Side-chain changes in a minibinder against an ArsR family regulator

The target is a bacterial transcriptional regulator of the ArsR family, or possibly one domain of it. Its site is a largely hydrophobic surface of helices and a loop, with some polar and charged residues.

Target sequence: MSEFDVVAFCRALADETRQRILEILLEEGEKCVGDLVEQFNLSQPTISHHLSFLRQANLVARRREGKQVYYRANQDNIIHCCGMLFTRLIPDDLKLDAFTPTEDPEEEASPVVGEPGS

The first lead is a helical minibinder of 81 residues: SEQMIRTLVRLATLAFRLIVIFIKVMVKNGEKDRAIALAKDTYKLGKAIYDKFKGKSKAIADVGQEFMKISQELIEYYEAQ

Predicted starting complex, target first:
């Protein structure tokens, strides 16, 4: 696992506004910049700067729909970074399978005959 | 160092808040079994933090206990539905 992702995660979330933006996107779903500006007493350029910081850390993704730009939280990446952060606090043998994304090559379906001995 | 401990507590607390949000979102998205699995792993994490830091740092051990408490409440709530 890349420790760089954990450092970028921590740096991106050192700011309280970025923490709150990420929580809103996780909790309420994707938002355009205008929606976020309405929830903060901050200018649109300031909110856009925070979103860019989060995007550079791969914690949010954006998409365009017409003239609107929407941001959403990268749930899998955030879960993964949280797991790596906690592994640094509790090193060694703790397995937290729910924090680790599945990297199997498209074998997510239950094996039809997957329990030959189990 | 006191400053390092405060930083670790803040980061762990933030990550925990995000995980709680994830659990709720997973349930909303129809992934209740996965949400419960995440809550159970978070409970194990809380216990590991507590066990590792009790007697070394009350502040960090208290974070571990909080993880255990909230995770257990989430497990019970979603398993009862």
């Amino acid at each position: 696992m890349s420790e760089f992702d954990v450092v970028a995660f921590c740096r991106a979330l050192a700011d309280e506004t970025r923490q709150r933006i990420l929580e809103i996107l996780l909790e309420e779903g994707e938002k355009c910049v205008g929606d976020l500006v309405e929830q903060f007493n901050l200018s649109q350029p300031t909110i856009s700067h925070h979103l860019s910081f989060l995007r550079q850390a791969n914690l949010v993704a954006r998409r365009r729909e017409g003239k609107q730009v929407y941001y959403r939280a990268n749930q899998d990446n955030i879960i993964h970074c949280c797991g790596m952060l906690f592994t640094r606090l509790i090193p060694d043998d703790l397995k937290l399978d729910a924090f680790t994304p599945t990297e199997d090559p498209e074998e997510e379906a239950s094996p039809v005959v997957g329990e030959p001995g189990s | 160092s006191e400053q390092m401990i405060r930083t670790l507590v803040r980061l762990a607390t933030l990550a925990f808040r995000l995980i709680v949000i994830f659990i709720k979102v997973m349930v909303k998205n129809g992934e209740k079994d996965r949400a419960i699995a995440l809550a159970k792993d978070t409970y194990k994490l809380g216990k590991a933090i507590y066990d590792k830091f009790k007697g070394k740092s009350k502040a960090i051990a208290d974070v571990g206990q909080e993880f255990m408490k909230i995770s257990q409440e989430l497990i019970e709530y979603y398993e009862a539905q």

All structures and effects described here come from computational prediction rather than measurement.

The first mutant changes K to E at position 52, in the binder's second helix. The lysine rests against target I90 and hydrogen bonds to the backbone of L89. This mutant is predicted to bind on par with the current lead. The glutamate only grazes target P91, so the lysine's contacts seem dispensable.

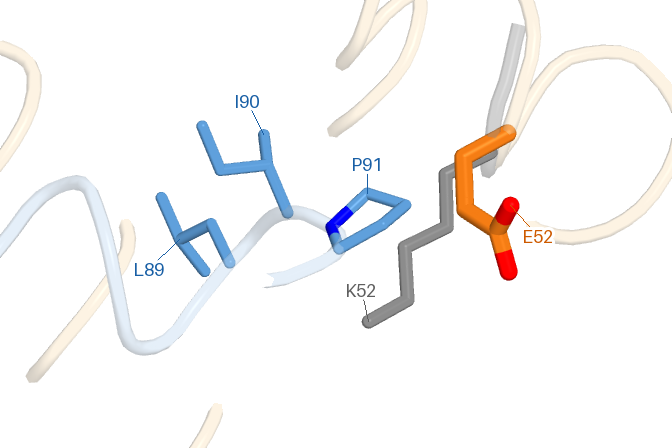
K to E at position 52 near target L89, I90 and P91, with the old side chain gray, the new one orange and target residues blue. Each close-up shows one of several predicted models, with close polar atoms joined by dashes; the text goes by what most predictions agree on, which may be fewer bonds.

Next is R to K at position 17, in the first helix, where arginine hydrogen bonds to target Q19 and forms a salt bridge with E23. With this change, predicted binding would probably be untouched. Lysine keeps the salt bridge, which may be why it can stand in.

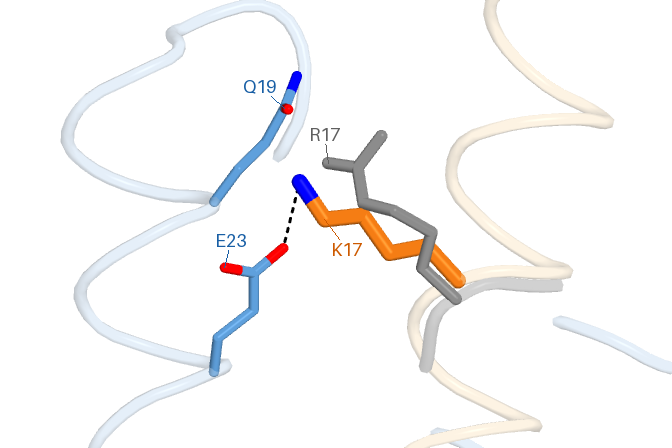
R to K at position 17, with target Q19 and E23.

R to K at position 10 alters a first-helix residue with no stable contact to the target. The computed effect on binding is neutral. Lysine makes no lasting contact either.

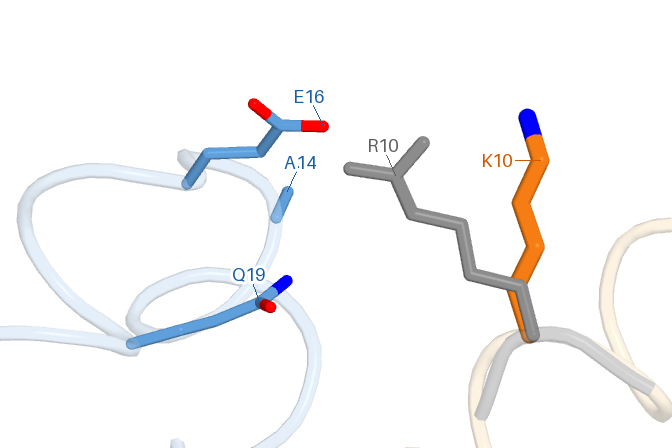
R to K at position 10, with target A14, E16 and Q19.

A double mutant pairs V to I at position 25 with D to T at position 41. The valine, on the first helix, brushes target L26 and Q75. The aspartate, on the second, lies against target L96, A98 and F99 and hydrogen bonds to the backbone of D97 and A98. Binding is expected to match the current lead. Isoleucine keeps the same light contacts, threonine meets only target F99, and binder K52 loses its hydrogen bond. The contacts do not explain why these losses are tolerated.

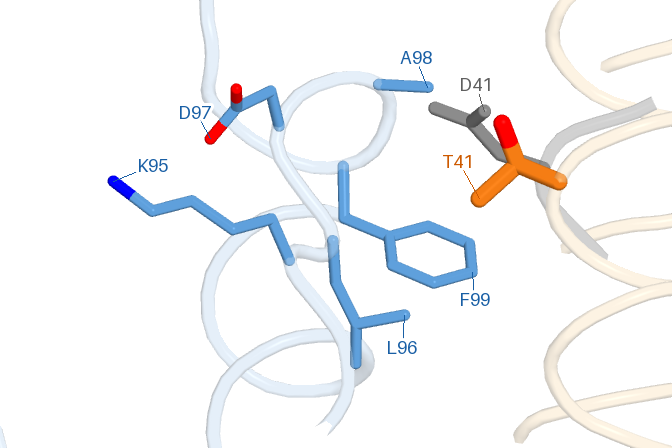
D to T at position 41, with target L96, D97, A98 and F99.

R to S at position 10 returns to the arginine that has no steady partner. Modelled binding would probably stay as it is. Serine also stays free of the target, suggesting that neither length nor charge matters much here. The starting design remains the current lead.

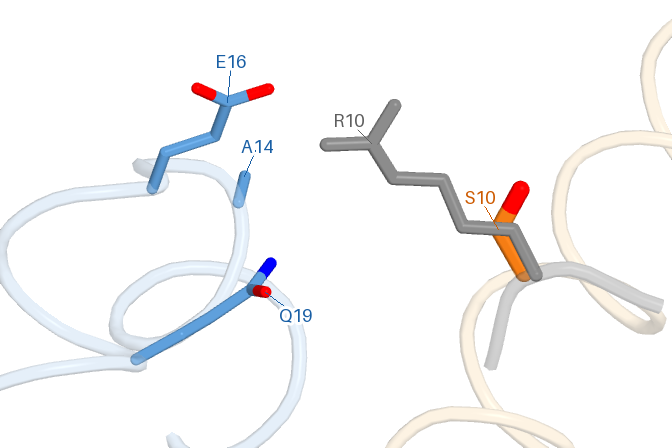
R to S at position 10, with target A14, E16 and Q19.

Two first-helix changes come together, A to L at position 12 and L to A at position 14. The original alanine only just reaches target F86 and L89, while the original leucine sits against target L13 and Q19. The predicted effect on binding is strongly favorable. Binder L12 now packs against target F86 and L89, and binder A14 keeps contact with Q19. Binder L11 and L18 both gain target L13, although binder R17 loses its hydrogen bond. Leucine plausibly fills a hydrophobic gap while the smaller alanine lets the helix settle, but neither change can be credited alone. Both are carried forward.

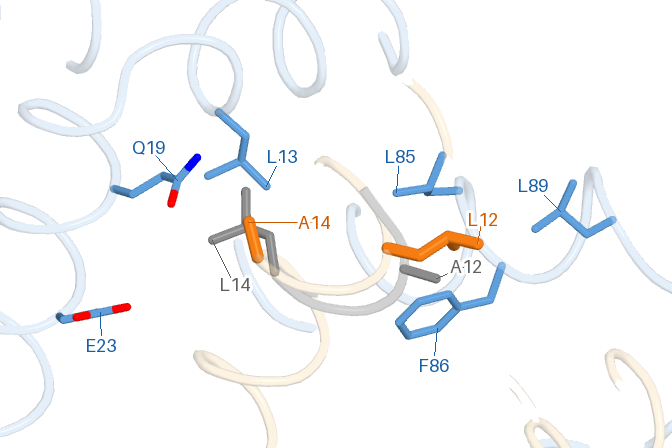
A to L at position 12 and L to A at position 14, with target L13, Q19, F86 and L89.

K to Q at position 44 replaces a second-helix lysine that skims target loop residues L94, K95 and L96. The mutant is predicted to bind about as tightly as the current lead. Glutamine skims only L94, so the charge appears to contribute little.

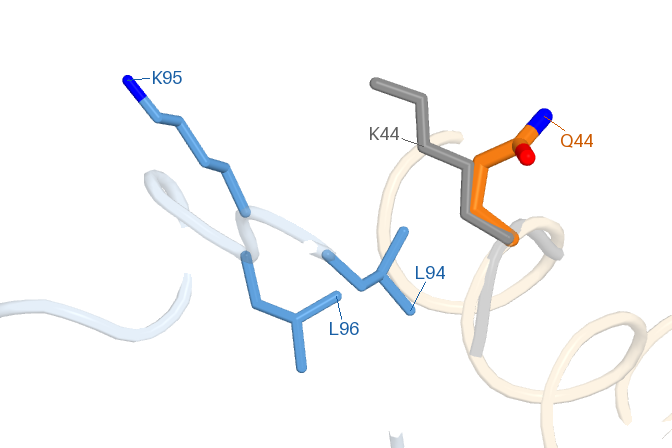
K to Q at position 44, with target L94, K95 and L96.

R to Q at position 17 removes an arginine that now touches target Q19 and E23 only lightly. With this change, predicted binding would probably be compromised. Glutamine does hydrogen bond to Q19, but it is uncharged. Since lysine is tolerated in the starting design, a positive charge near target E23 may matter more than that bond.

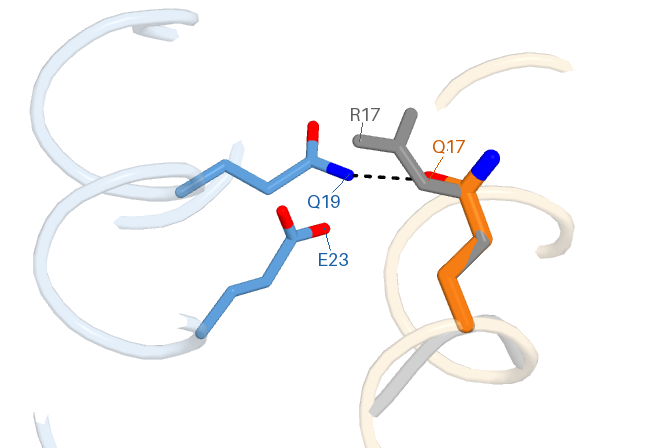
R to Q at position 17, with target Q19 and E23.

L to I at position 45 reshapes a second-helix residue lying against target F86, I90 and L96. The computed effect on binding is favorable. Isoleucine keeps F86 and L96 and trades I90 for F99. The two side chains are the same size, so branching nearer the backbone probably fits this patch better. The change joins the current lead.

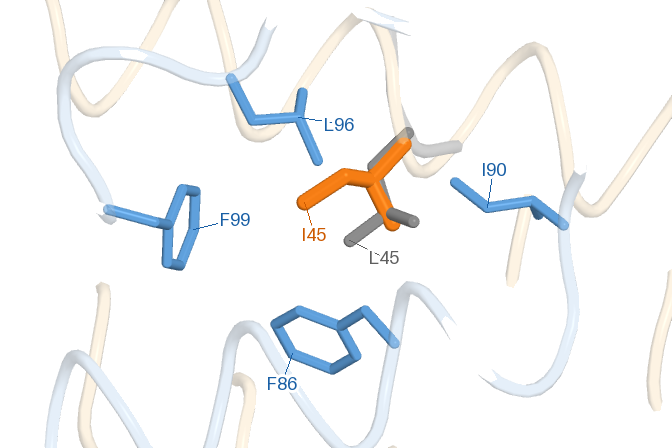
L to I at position 45, with target F86, I90, L96 and F99.

L to Y at position 18 alters a first-helix leucine nestled among target L22, E23, L26 and I78. This binder is expected to be looser than the current lead. Tyrosine retains those neighbors and adds target L13 and a hydrogen bond to the backbone of Q19, while binder K52 stops packing against target L89. Added contacts need not mean a better fit, and the ring may be too bulky or polar for this spot.

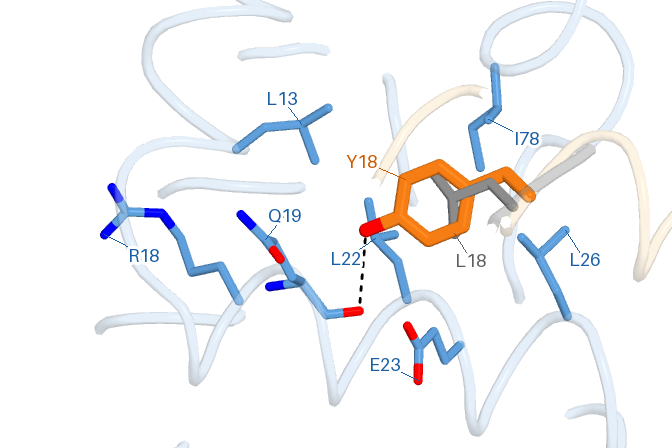
L to Y at position 18, with target L13, Q19, L22, E23, L26 and I78.

F to M at position 67, in the third helix, replaces a ring that leans on target F86. Modelled binding would probably be unaffected. Methionine meets F86 too, suggesting that this contact need not be aromatic.

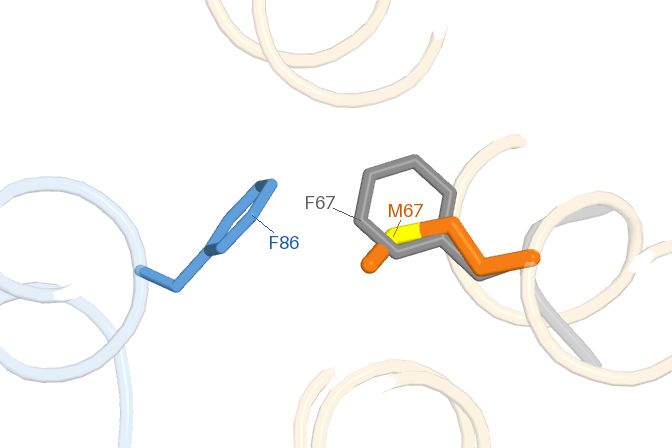
F to M at position 67, with target F86.

L to I at position 12 changes a leucine that now contacts target L85, F86 and L89. The predicted effect on binding is neutral. Isoleucine gives up F86 but holds L85 and L89, which is apparently enough hydrophobic cover. The current lead keeps leucine.

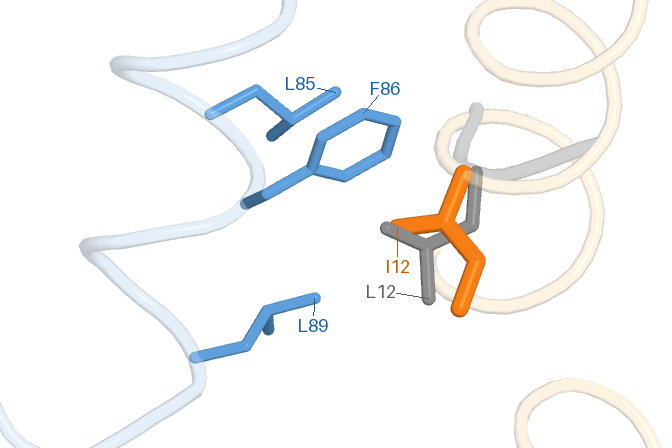
L to I at position 12, with target L85, F86 and L89.

Another mutant combines L to Y at position 8 with K to W at position 44. The first-helix leucine rests on target L89, and the lysine brushes target L94 and K95. Binding is predicted to be weaker than for the current lead. Tyrosine finds no stable contact, tryptophan merely grazes L94, and binder L12 loses target L85. Lost packing around position 8 is a plausible cause, though the tryptophan may share the blame.

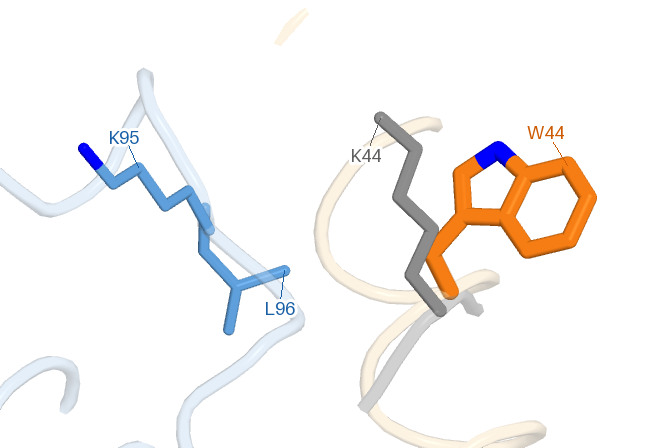
K to W at position 44, with target K95 and L96.

On the second helix, A to F at position 37 accompanies I to V at position 45. The alanine scarcely reaches target A98, and the isoleucine contacts target F86, L96 and F99. With both changes, computed binding would probably be unaltered. Phenylalanine lies against target D97 and A98, valine loses F99, and binder R34 gains a salt bridge to target D76. Gains and losses may cancel.

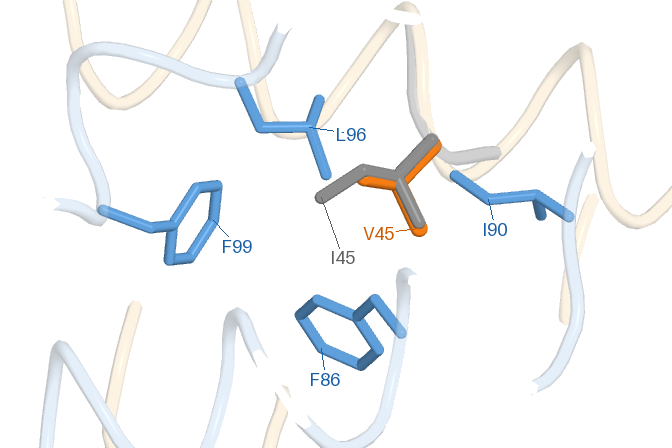
I to V at position 45, with target F86, I90, L96 and F99.

L to W at position 38 comes with K to M at position 52. The second-helix leucine sits on target A98 and F99, while the lysine touches target L89 and hydrogen bonds to its backbone. The modelled effect on binding is neutral. Tryptophan adds target I79, and methionine spans target L89, I90 and P91 without the hydrogen bond. Binder D41 also comes close to the like-charged target D97, which may offset the extra packing.

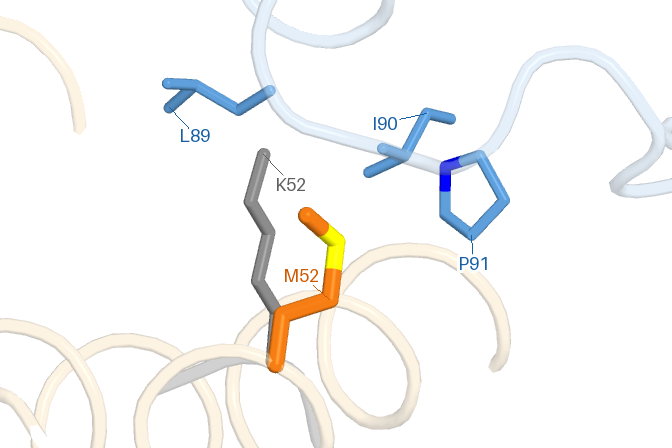
K to M at position 52, with target L89, I90 and P91.

F to I at position 22 replaces a first-helix ring set against target Q75 and I79. This binder is predicted to be tighter than the current lead. Isoleucine keeps both contacts and adds target L26 and I78, suggesting that a compact, branched side chain fits better between these helices. The salt bridge from binder R34 to target D76 also appears, though it has already accompanied a neutral result. The change is carried forward.

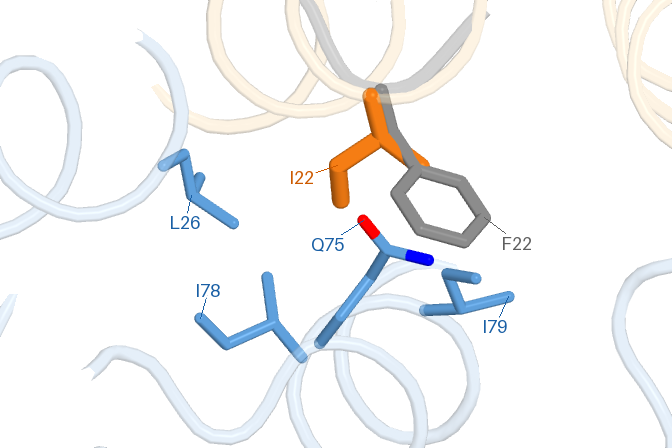
F to I at position 22, with target L26, Q75, I78 and I79.

A to F at position 37 and I to V at position 45 are then applied to this new lead. As before, the alanine grazes target A98 and the isoleucine meets target F86, L96 and F99. Predicted binding would probably be unchanged. Phenylalanine again covers target D97 and A98 while valine loses F99, perhaps the same even trade. Neither is kept.

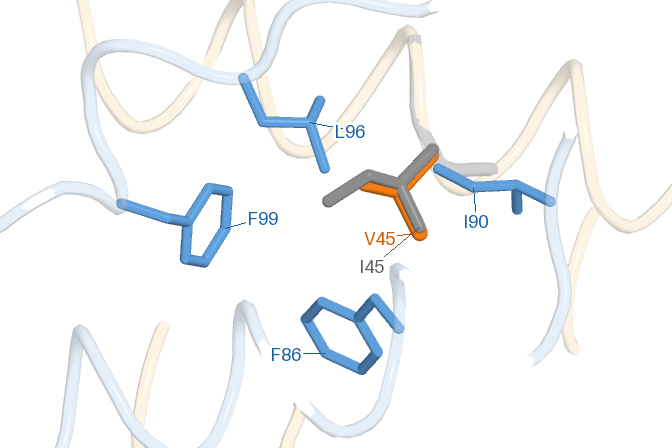
I to V at position 45, with target F86, I90, L96 and F99.

The best design overall carries A to L at position 12, L to A at position 14, F to I at position 22 and L to I at position 45. It is predicted to bind far better than the start, and its interface is modelled with confidence.

Final sequence: SEQMIRTLVRLLTAAFRLIVIIIKVMVKNGEKDRAIALAKDTYKIGKAIYDKFKGKSKAIADVGQEFMKISQELIEYYEAQ

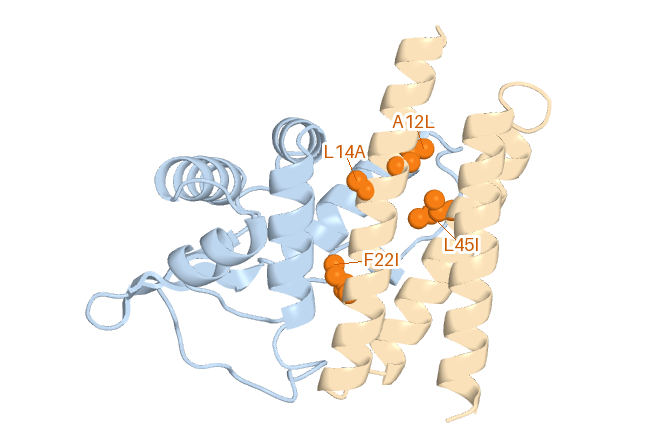
The final complex, with the target pale blue, the binder pale orange and side chains that differ from the start as orange spheres.

For this target, the predictions favor well-fitted aliphatic side chains on the binder's first two helices. Binder L8 and L12 cover target L89, with L12 also reaching F86, and a large hydrophobic residue at position 12 is favored together with a small one at 14. Binder L18 and I22 share target L26 and I78, while binder I19, L38 and I45 gather around target F99. Isoleucine is preferred to phenylalanine at position 22 and to leucine at 45. Among polar features, the predictions favor a positive charge at position 17, near target E23, whereas positions 10, 52 and 67 accept the substitutions tried. They disfavor glutamine at 17, tyrosine at 18, and the pairing of tyrosine at 8 with tryptophan at 44. Shape appears to count for more here than added aromatic bulk.